# Editing a nanobody against a DUF6634 family protein

The target is a DUF6634 family protein from Phyllobacteriaceae.

Target sequence, possibly one domain of the protein: GSLPEELAGVEPPILDRWAPAFGNNVFLVGLSTGHPKLIGENRLISTSELMLVSEDQTWARTLSRWYRLGREVSRTELDG

Starting nanobody, numbered sequentially rather than by an antibody scheme: QVQLQESGGGLVQPGGSLRLSCAASGRIDGPHLDSWFRQAPGKEREFVATAVWGDGITFYADSVQGRFTVSRDNAKNTVYLQMNSLKPEDTAVYYCAILVHTGGEDNEDYWGQGTQVTVSS

Predicted starting complex, target first:
Amino acid sequence: GSLPEELAGVEPPILDRWAPAFGNNVFLVGLSTGHPKLIGENRLISTSELMLVSEDQTWARTLSRWYRLGREVSRTELDG
Amino acid sequence: QVQLQESGGGLVQPGGSLRLSCAASGRIDGPHLDSWFRQAPGKEREFVATAVWGDGITFYADSVQGRFTVSRDNAKNTVYLQMNSLKPEDTAVYYCAILVHTGGEDNEDYWGQGTQVTVSS
């Protein structure tokens, strides 16, 4: 899927190897490319609070911005 | 204030193994990412591995997937990087880093000074 049409002229950062993480709220962790503030390719980040994820998991909205989502990281290694 | 100290680096032959340790002093409240990075001469620092606080989720750079394992000993406040099947291209200074989730977009980052790993015949 694609970002909503009203955002077509904006290139949001890509978050690859992403996963949801849990603190006081839910946020994402992953490898960011193209972030306007957190400069770098495949930069490890954690996001602000997760607000929306598309049904096909190709984009997400955090409190701060939209992200295009790449590969999700599996949790299969955690608790057996 | 968190201070990080790496250890375990050294010279190893190709195919060998090393375990890096990162001892943290000080308290980290809340979610954080216990991470390893490396920098080879003339190259930019690159992501190697991370363990996400609380969930046990780990993920790795493609170049080390299946060979390296990150783990944590909470009693010792120490993060490990087990490196197996080492190759000459793994030669680098390895840095421990902890990225503290702040709720905003900017993490509060703590970095060690690095430990040299050299893989050579």

All structures and binding outcomes here are computed predictions, with no experimental measurements behind them.

## Step 1: D55E

The starting nanobody is our first reference, the best design so far. Its D55, in the CDR2 loop, only grazes the target's P20, A21, F22 and R75. Predicted affinity after D55E stands about level with that of the reference, so D55 stays.

The longer glutamate rests against the target's F22 and forms a salt bridge with R75, while the binder's E105 gains one with the target's K37. These added contacts bring no evident benefit.

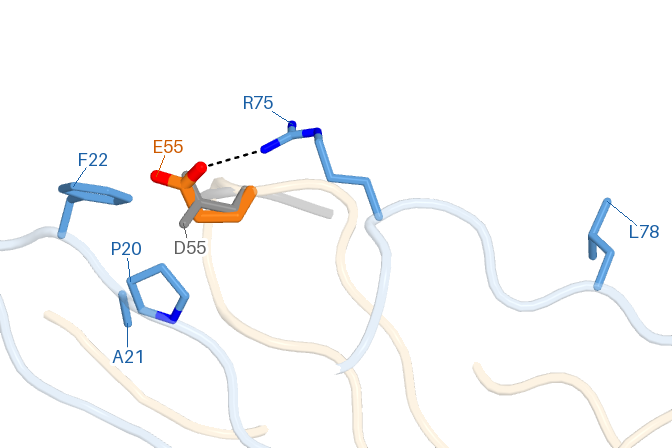
D55E beside target residues P20, A21, F22, R75 and L78, with the old side chain in gray, the new one in orange and the target's residues in blue. These views use one predicted model apiece and draw its polar contacts as dashes; the description keeps to bonds found in a majority of the models.

## Step 2: D55L+H101S

Leucine replaces the lightly engaged D55, and serine replaces H101 in CDR3. That histidine lies against the target's F27 and S46 and hydrogen bonds to S46. The model estimates that D55L+H101S greatly diminishes binding, and both edits are dropped.

The variant cannot be placed reliably on the target, so its contacts are unknown. Serine may be too short to do the histidine's job, but either edit could be responsible.

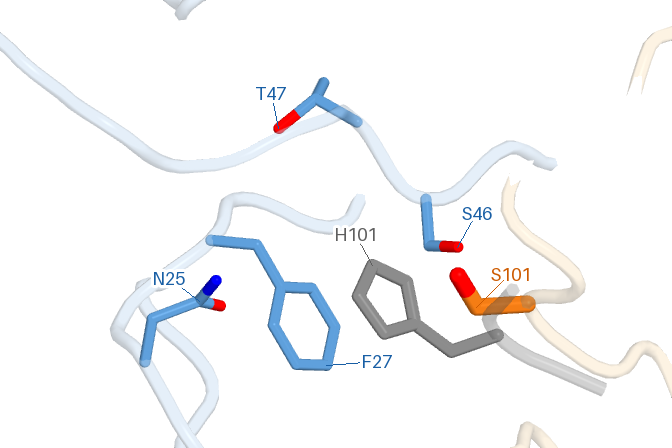
H101S near the target's N25, F27, S46 and T47, with the variant overlaid on the earlier design's pose.

## Step 3: P31I

The binder's P31, in CDR1, leans on the target's F27. In the P31I variant, binding is predicted to be stronger than in the reference, making this the new reference.

Isoleucine keeps the F27 contact. In CDR3, L99 now meets the target's I45, and N107 gains a hydrogen bond to the backbone of the target's S46. A branched hydrocarbon may suit the aromatic ring better, or removing proline may let the loops settle differently.

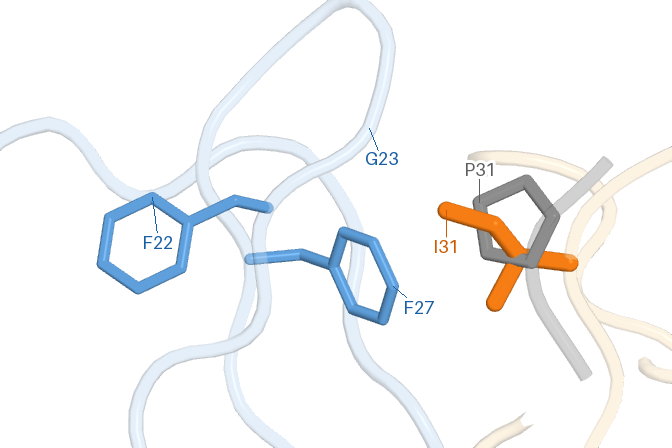
P31I with the target's F22, G23 and F27.

## Step 4: I31N

The new isoleucine beside the target's F27 becomes asparagine, which is similar in size but polar. Computed binding after I31N is weaker, so I31 remains.

Asparagine still reaches F27, which suggests that the chemistry of the contact matters. An amide is probably a poorer partner for this ring than a hydrophobic side chain.

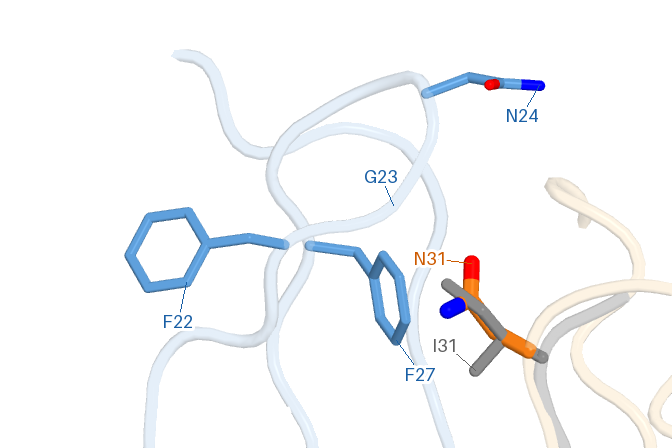
I31N with the target's F22, G23, N24 and F27.

## Step 5: H101F+G103N

Both edits fall in CDR3, where H101 engages the target's F27 and S46, and G103 skims the target's S48 and E49. The predicted effect of H101F+G103N on binding is strongly unfavorable, and the reference is unchanged.

No dependable model of the complex emerges. Phenylalanine keeps a ring but cannot make histidine's hydrogen bond, while asparagine adds bulk where there was no side chain. Either could be costly.

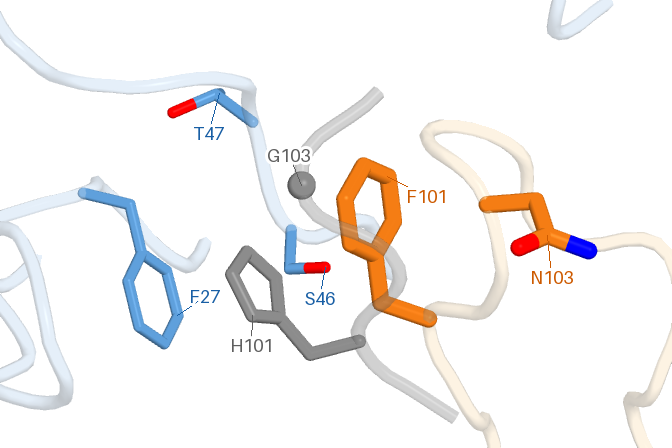
H101F+G103N superimposed on the earlier design's pose, near the target's F27, S46 and T47.

## Step 6: G103D+E105Y

This step puts an acid at the binder's G103, near the target's S48 and E49, and removes one at E105. That glutamate contacts the target's H35, S64 and R65, with a hydrogen bond to H35 and a salt bridge to R65. Modelled affinity after G103D+E105Y falls far below that of the reference, and neither edit is kept.

The binding geometry is uncertain. Aspartate might be repelled by the target's E49, and tyrosine cannot supply the salt bridge, but the pair does not separate these effects.

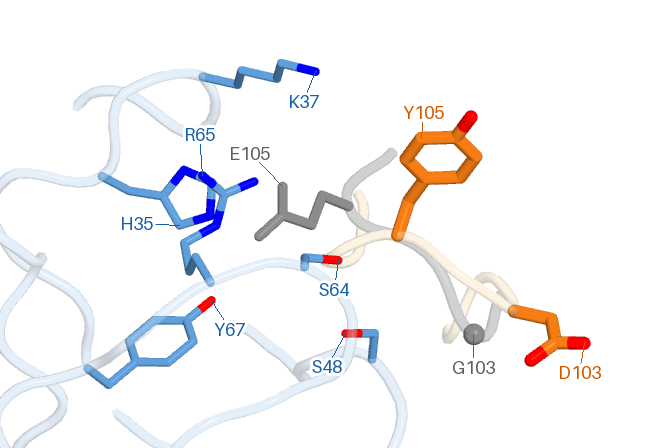
G103D+E105Y with the target's H35, K37, S48, S64, R65 and Y67.

## Step 7: I57V

In CDR2, I57 sits against the target's A21 and R75, and valine trims it by one carbon. The model estimates that I57V leaves binding essentially unchanged, so the reference keeps isoleucine.

Valine holds on to R75 but loses A21. That small contact appears to contribute little.

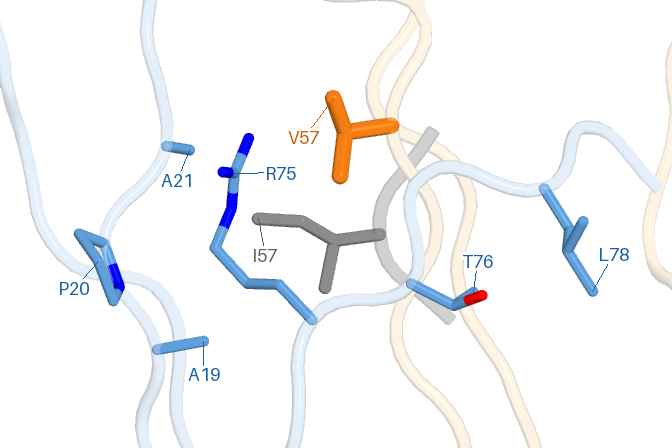
I57V among the target's A19, P20, A21, R75, T76 and L78.

## Step 8: L33D+V52W

L33 in CDR1 touches the target's V29 and L44, and V52 in CDR2 also meets V29. The L33D+V52W variant is expected to bind much more weakly than the reference and is set aside.

Without a trustworthy structure, the cause remains open. Burying aspartate against hydrophobic residues would cost it favorable contact with water, and tryptophan may be too large for the space valine occupies.

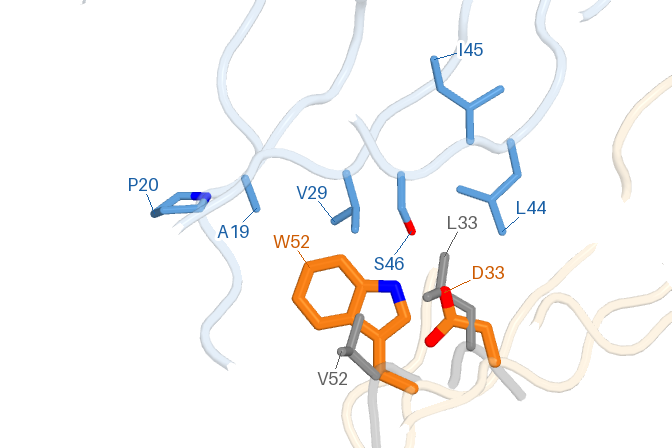
L33D+V52W with the target's A19, P20, V29, L44, I45 and S46.

## Step 9: H101L

The binder's H101 now changes alone, putting leucine where histidine meets the target's F27 and hydrogen bonds to S46. Predicted binding after H101L is far weaker, so histidine stays.

The model finds no convincing placement, but here the loss belongs to a single edit. Histidine's combination of a flat ring and polar nitrogens seems important. Serine, phenylalanine and leucine each lack at least one of those features.

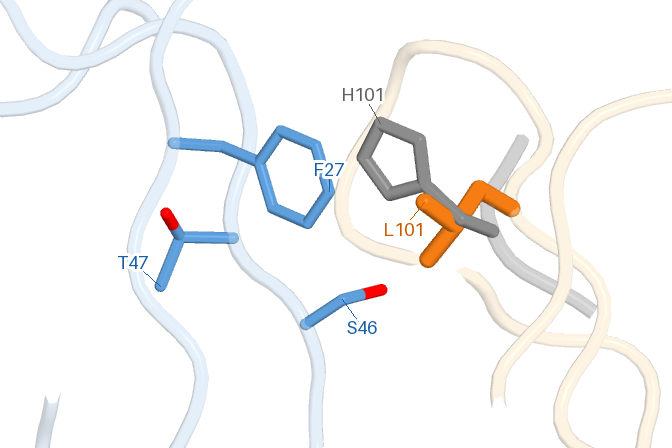
H101L beside the target's F27, S46 and T47.

## Step 10: G103L+G104Y

Two neighboring CDR3 glycines receive large side chains. G103 has only faint contact with the target's S48 and E49, as does G104 with S46, T47 and S48. For G103L+G104Y, the computed verdict on binding is strongly unfavorable, and both glycines remain.

The new contacts cannot be read with confidence. One or both glycines may allow a loop shape or close approach that bulkier residues prevent.

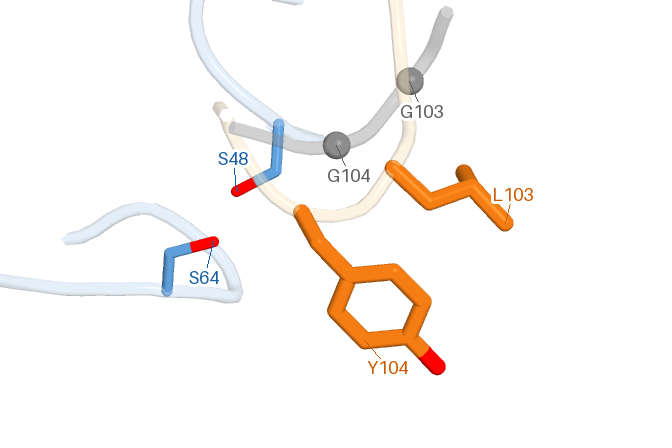
G103L+G104Y near the target's S48 and S64.

## Step 11: T50K+F59T

In CDR2, T50 brushes the target's L44, while F59 rests on the target's V29 and V73. Predicted affinity after T50K+F59T sits far below that of the reference, and the pair is discarded.

The modelled complex is too uncertain to interpret. Lysine may force a long, charged side chain against a hydrophobic surface, while threonine gives up the broad face of phenylalanine. Their individual effects are unknown.

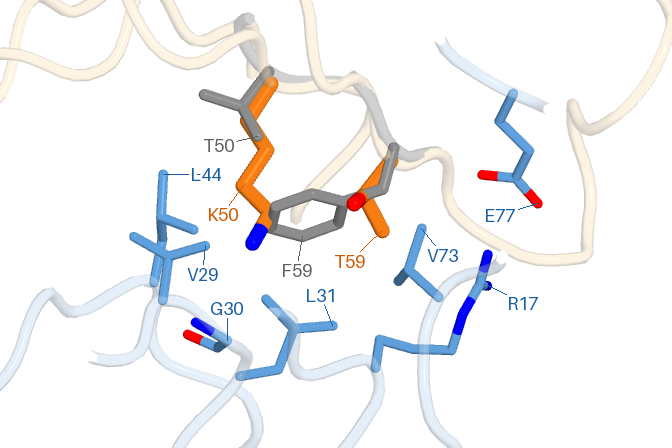
T50K+F59T laid over the earlier design's pose, with target residues including V29, L31, L44 and V73.

## Step 12: D55Q

In the current reference, the binder's D55 contacts the target's A21 and F22, hydrogen bonds to the F22 backbone and forms a salt bridge with R75. The model estimates that D55Q boosts binding, and the edit joins P31I in the reference.

Glutamine keeps the A21 and F22 interactions, and a hydrogen bond from its backbone to R75 replaces the salt bridge. The binder's F59 trades the target's V29 for R17, and the CDR3 contacts gained in step 3 disappear. Since the similarly sized glutamate made little difference in the starting design, a neutral amide may suit this site better than an acid.

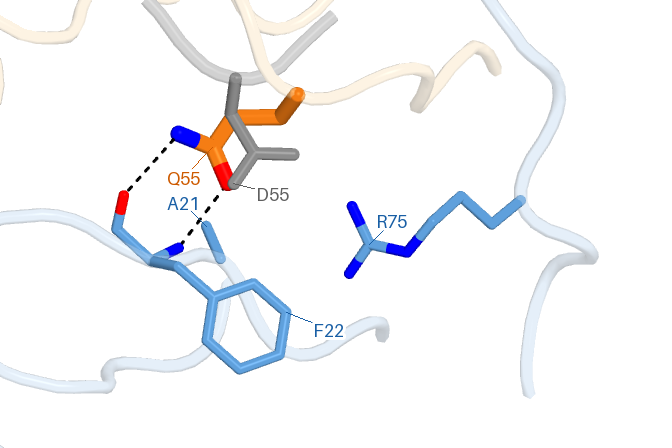
D55Q with the target's A21, F22 and R75.

## Step 13: G103R

The binder's G103, at the edge of the target's S48 and E49, becomes a long, positively charged arginine. In the G103R variant, the predicted hold on the target is far weaker than in the reference, so glycine stays.

Arginine makes only glancing contact with the target's N24, S48 and E49. The binder's E105 loses its packing against the target's R65, while its T58 gains a hydrogen bond to the target's T76. These shifts hardly explain so large a loss. Every variant replacing G103 has fared badly, suggesting that the loop needs glycine's small size or flexibility.

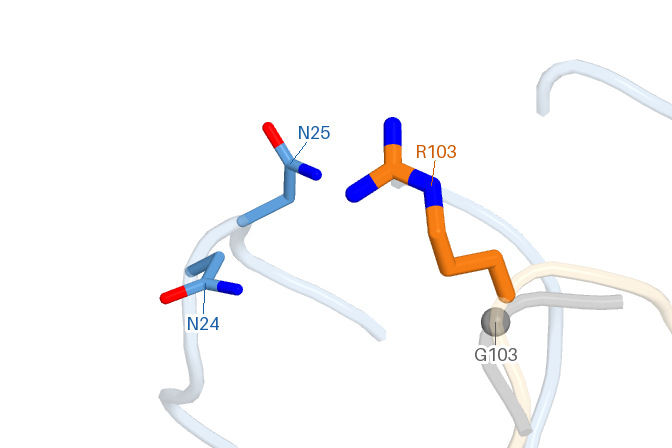
G103R near the target's N24 and N25.

## Step 14: D106P

D106, further along CDR3, just reaches the target's L38. Modelled binding after D106P is about the same, and the edit is not carried forward.

Proline lightly touches the target's K37 and L38. The binder's E105 shifts its packing from the target's S64 and R65 to H35, and the binder's N107 regains its hydrogen bond to the S46 backbone. This peripheral position seems to tolerate both lost charge and added rigidity.

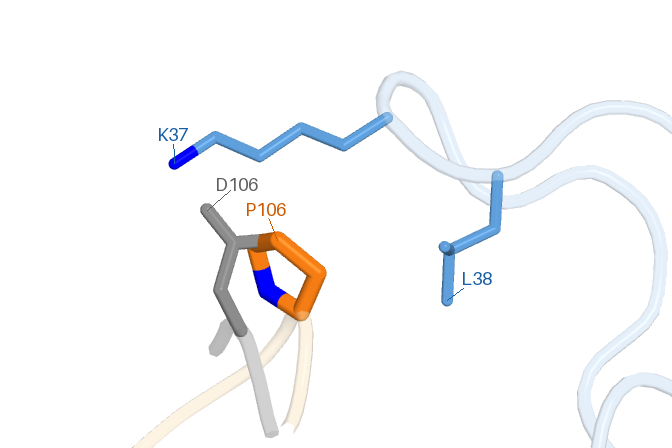
D106P beside the target's K37 and L38.

## Step 15: L33A

Alanine shortens the binder's L33, which lies against the target's V29 and L44. The predicted effect of L33A on binding is roughly neutral, so the reference retains leucine.

Alanine scarcely reaches L44. The binder's F37 and F47 also lose L44, and its V52 loses V29. CDR3 may compensate: L99 meets the target's I45, N107 bonds to the S46 backbone, and D109 forms a salt bridge with the target's R43. Losing leucine's bulk is therefore unlikely to explain step 8 by itself.

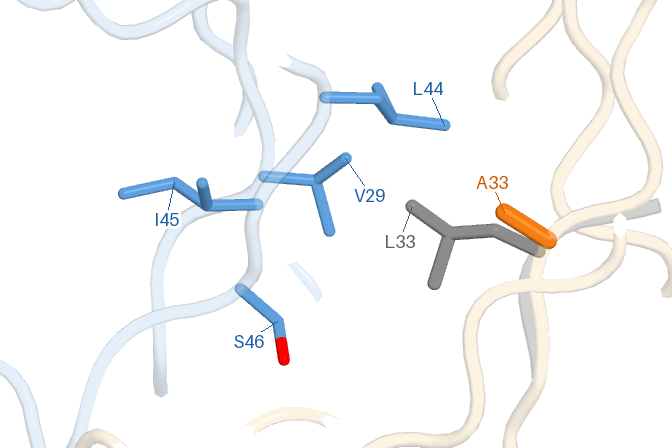
L33A with the target's V29, L44, I45 and S46.

## Step 16: E105Y

Tyrosine returns at binder position 105, this time alone. The glutamate it replaces hydrogen bonds to the target's H35, touches S64 and R65, and pairs its charge with R65. Expected affinity after E105Y stands below that of the reference, so E105 stays.

Tyrosine lies against the target's H35, K37 and S64 but makes neither polar interaction, and the binder's I57 loses the target's A21. The ring probably cannot repay the lost salt bridge and hydrogen bond. The larger drop in step 6 hints that G103D added harm, although the reference differed.

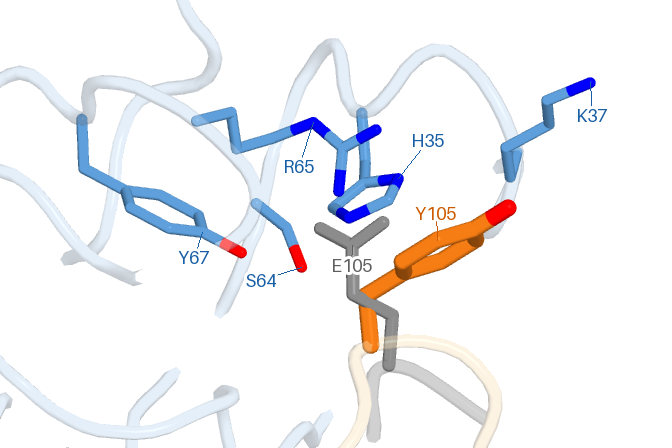
E105Y among the target's H35, K37, S64, R65 and Y67.

## Step 17: V52L+T58A

In CDR2, V52 contacts the target's V29, while T58 only skirts the target's V73 and T76. The model estimates that V52L+T58A improves binding, and both edits enter the reference.

L52 leaves V29 and grazes the target's A21 and L78. The binder's A58 and W53 both settle against L78, its N107 recovers the bond to the S46 backbone, and its Q55 loses A21. Better hydrophobic contact around L78 is a plausible cause, but neither edit can take the credit alone.

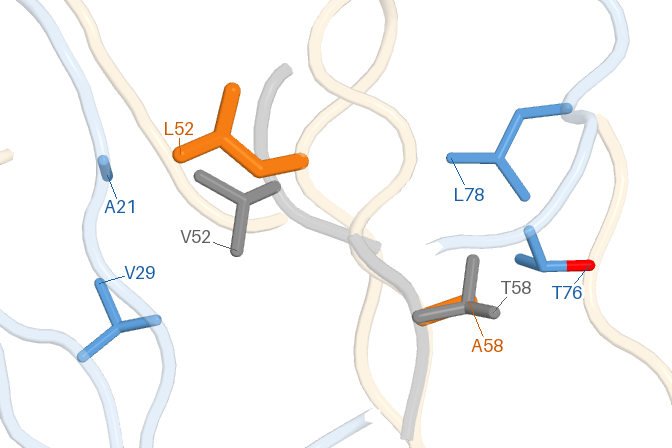
V52L+T58A with the target's A21, V29, T76 and L78.

## What this target wants from a binder

The best design carries P31I+V52L+D55Q+T58A. Its interface is modelled with confidence, and it is predicted to bind far better than the starting nanobody.

Final sequence: QVQLQESGGGLVQPGGSLRLSCAASGRIDGIHLDSWFRQAPGKEREFVATALWGQGIAFYADSVQGRFTVSRDNAKNTVYLQMNSLKPEDTAVYYCAILVHTGGEDNEDYWGQGTQVTVSS

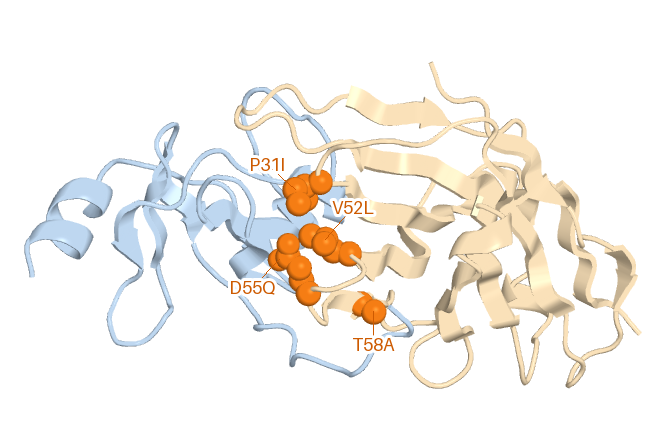
The whole final complex, with the target in pale blue, the binder in pale orange and the side chains that differ from the start as orange spheres.

The predictions favor a largely hydrophobic surface around the target's L44, supplied by the binder's L33, F37, F47, T50, F59 and L99. They also favor hydrophobic isoleucine at binder position 31 against the target's F27, and neutral, polar glutamine at 55 beside the target's F22. L52 and A58 are favored as a pair, with the binder's W53 and A58 meeting the target's L78.

Polar contacts complete the modelled interface. In CDR3, the preference is for histidine at 101 against the target's F27 and S46, glycine at 103, and glutamate at 105 for the target's H35 and R65. The binder's N107 bonds to S46, and its framework D62 pairs with the target's R17 and R71, though no edit tests either position.

I57V, D106P and L33A are each tolerated without a predicted gain. The predictions argue most directly against replacing H101 or G103, and also against asparagine at 31 or tyrosine at 105. On the less certain evidence of paired edits, they discourage adding bulk at 104, crowding position 52 with tryptophan, shrinking F59, or bringing a charge against the target's V29 and L44.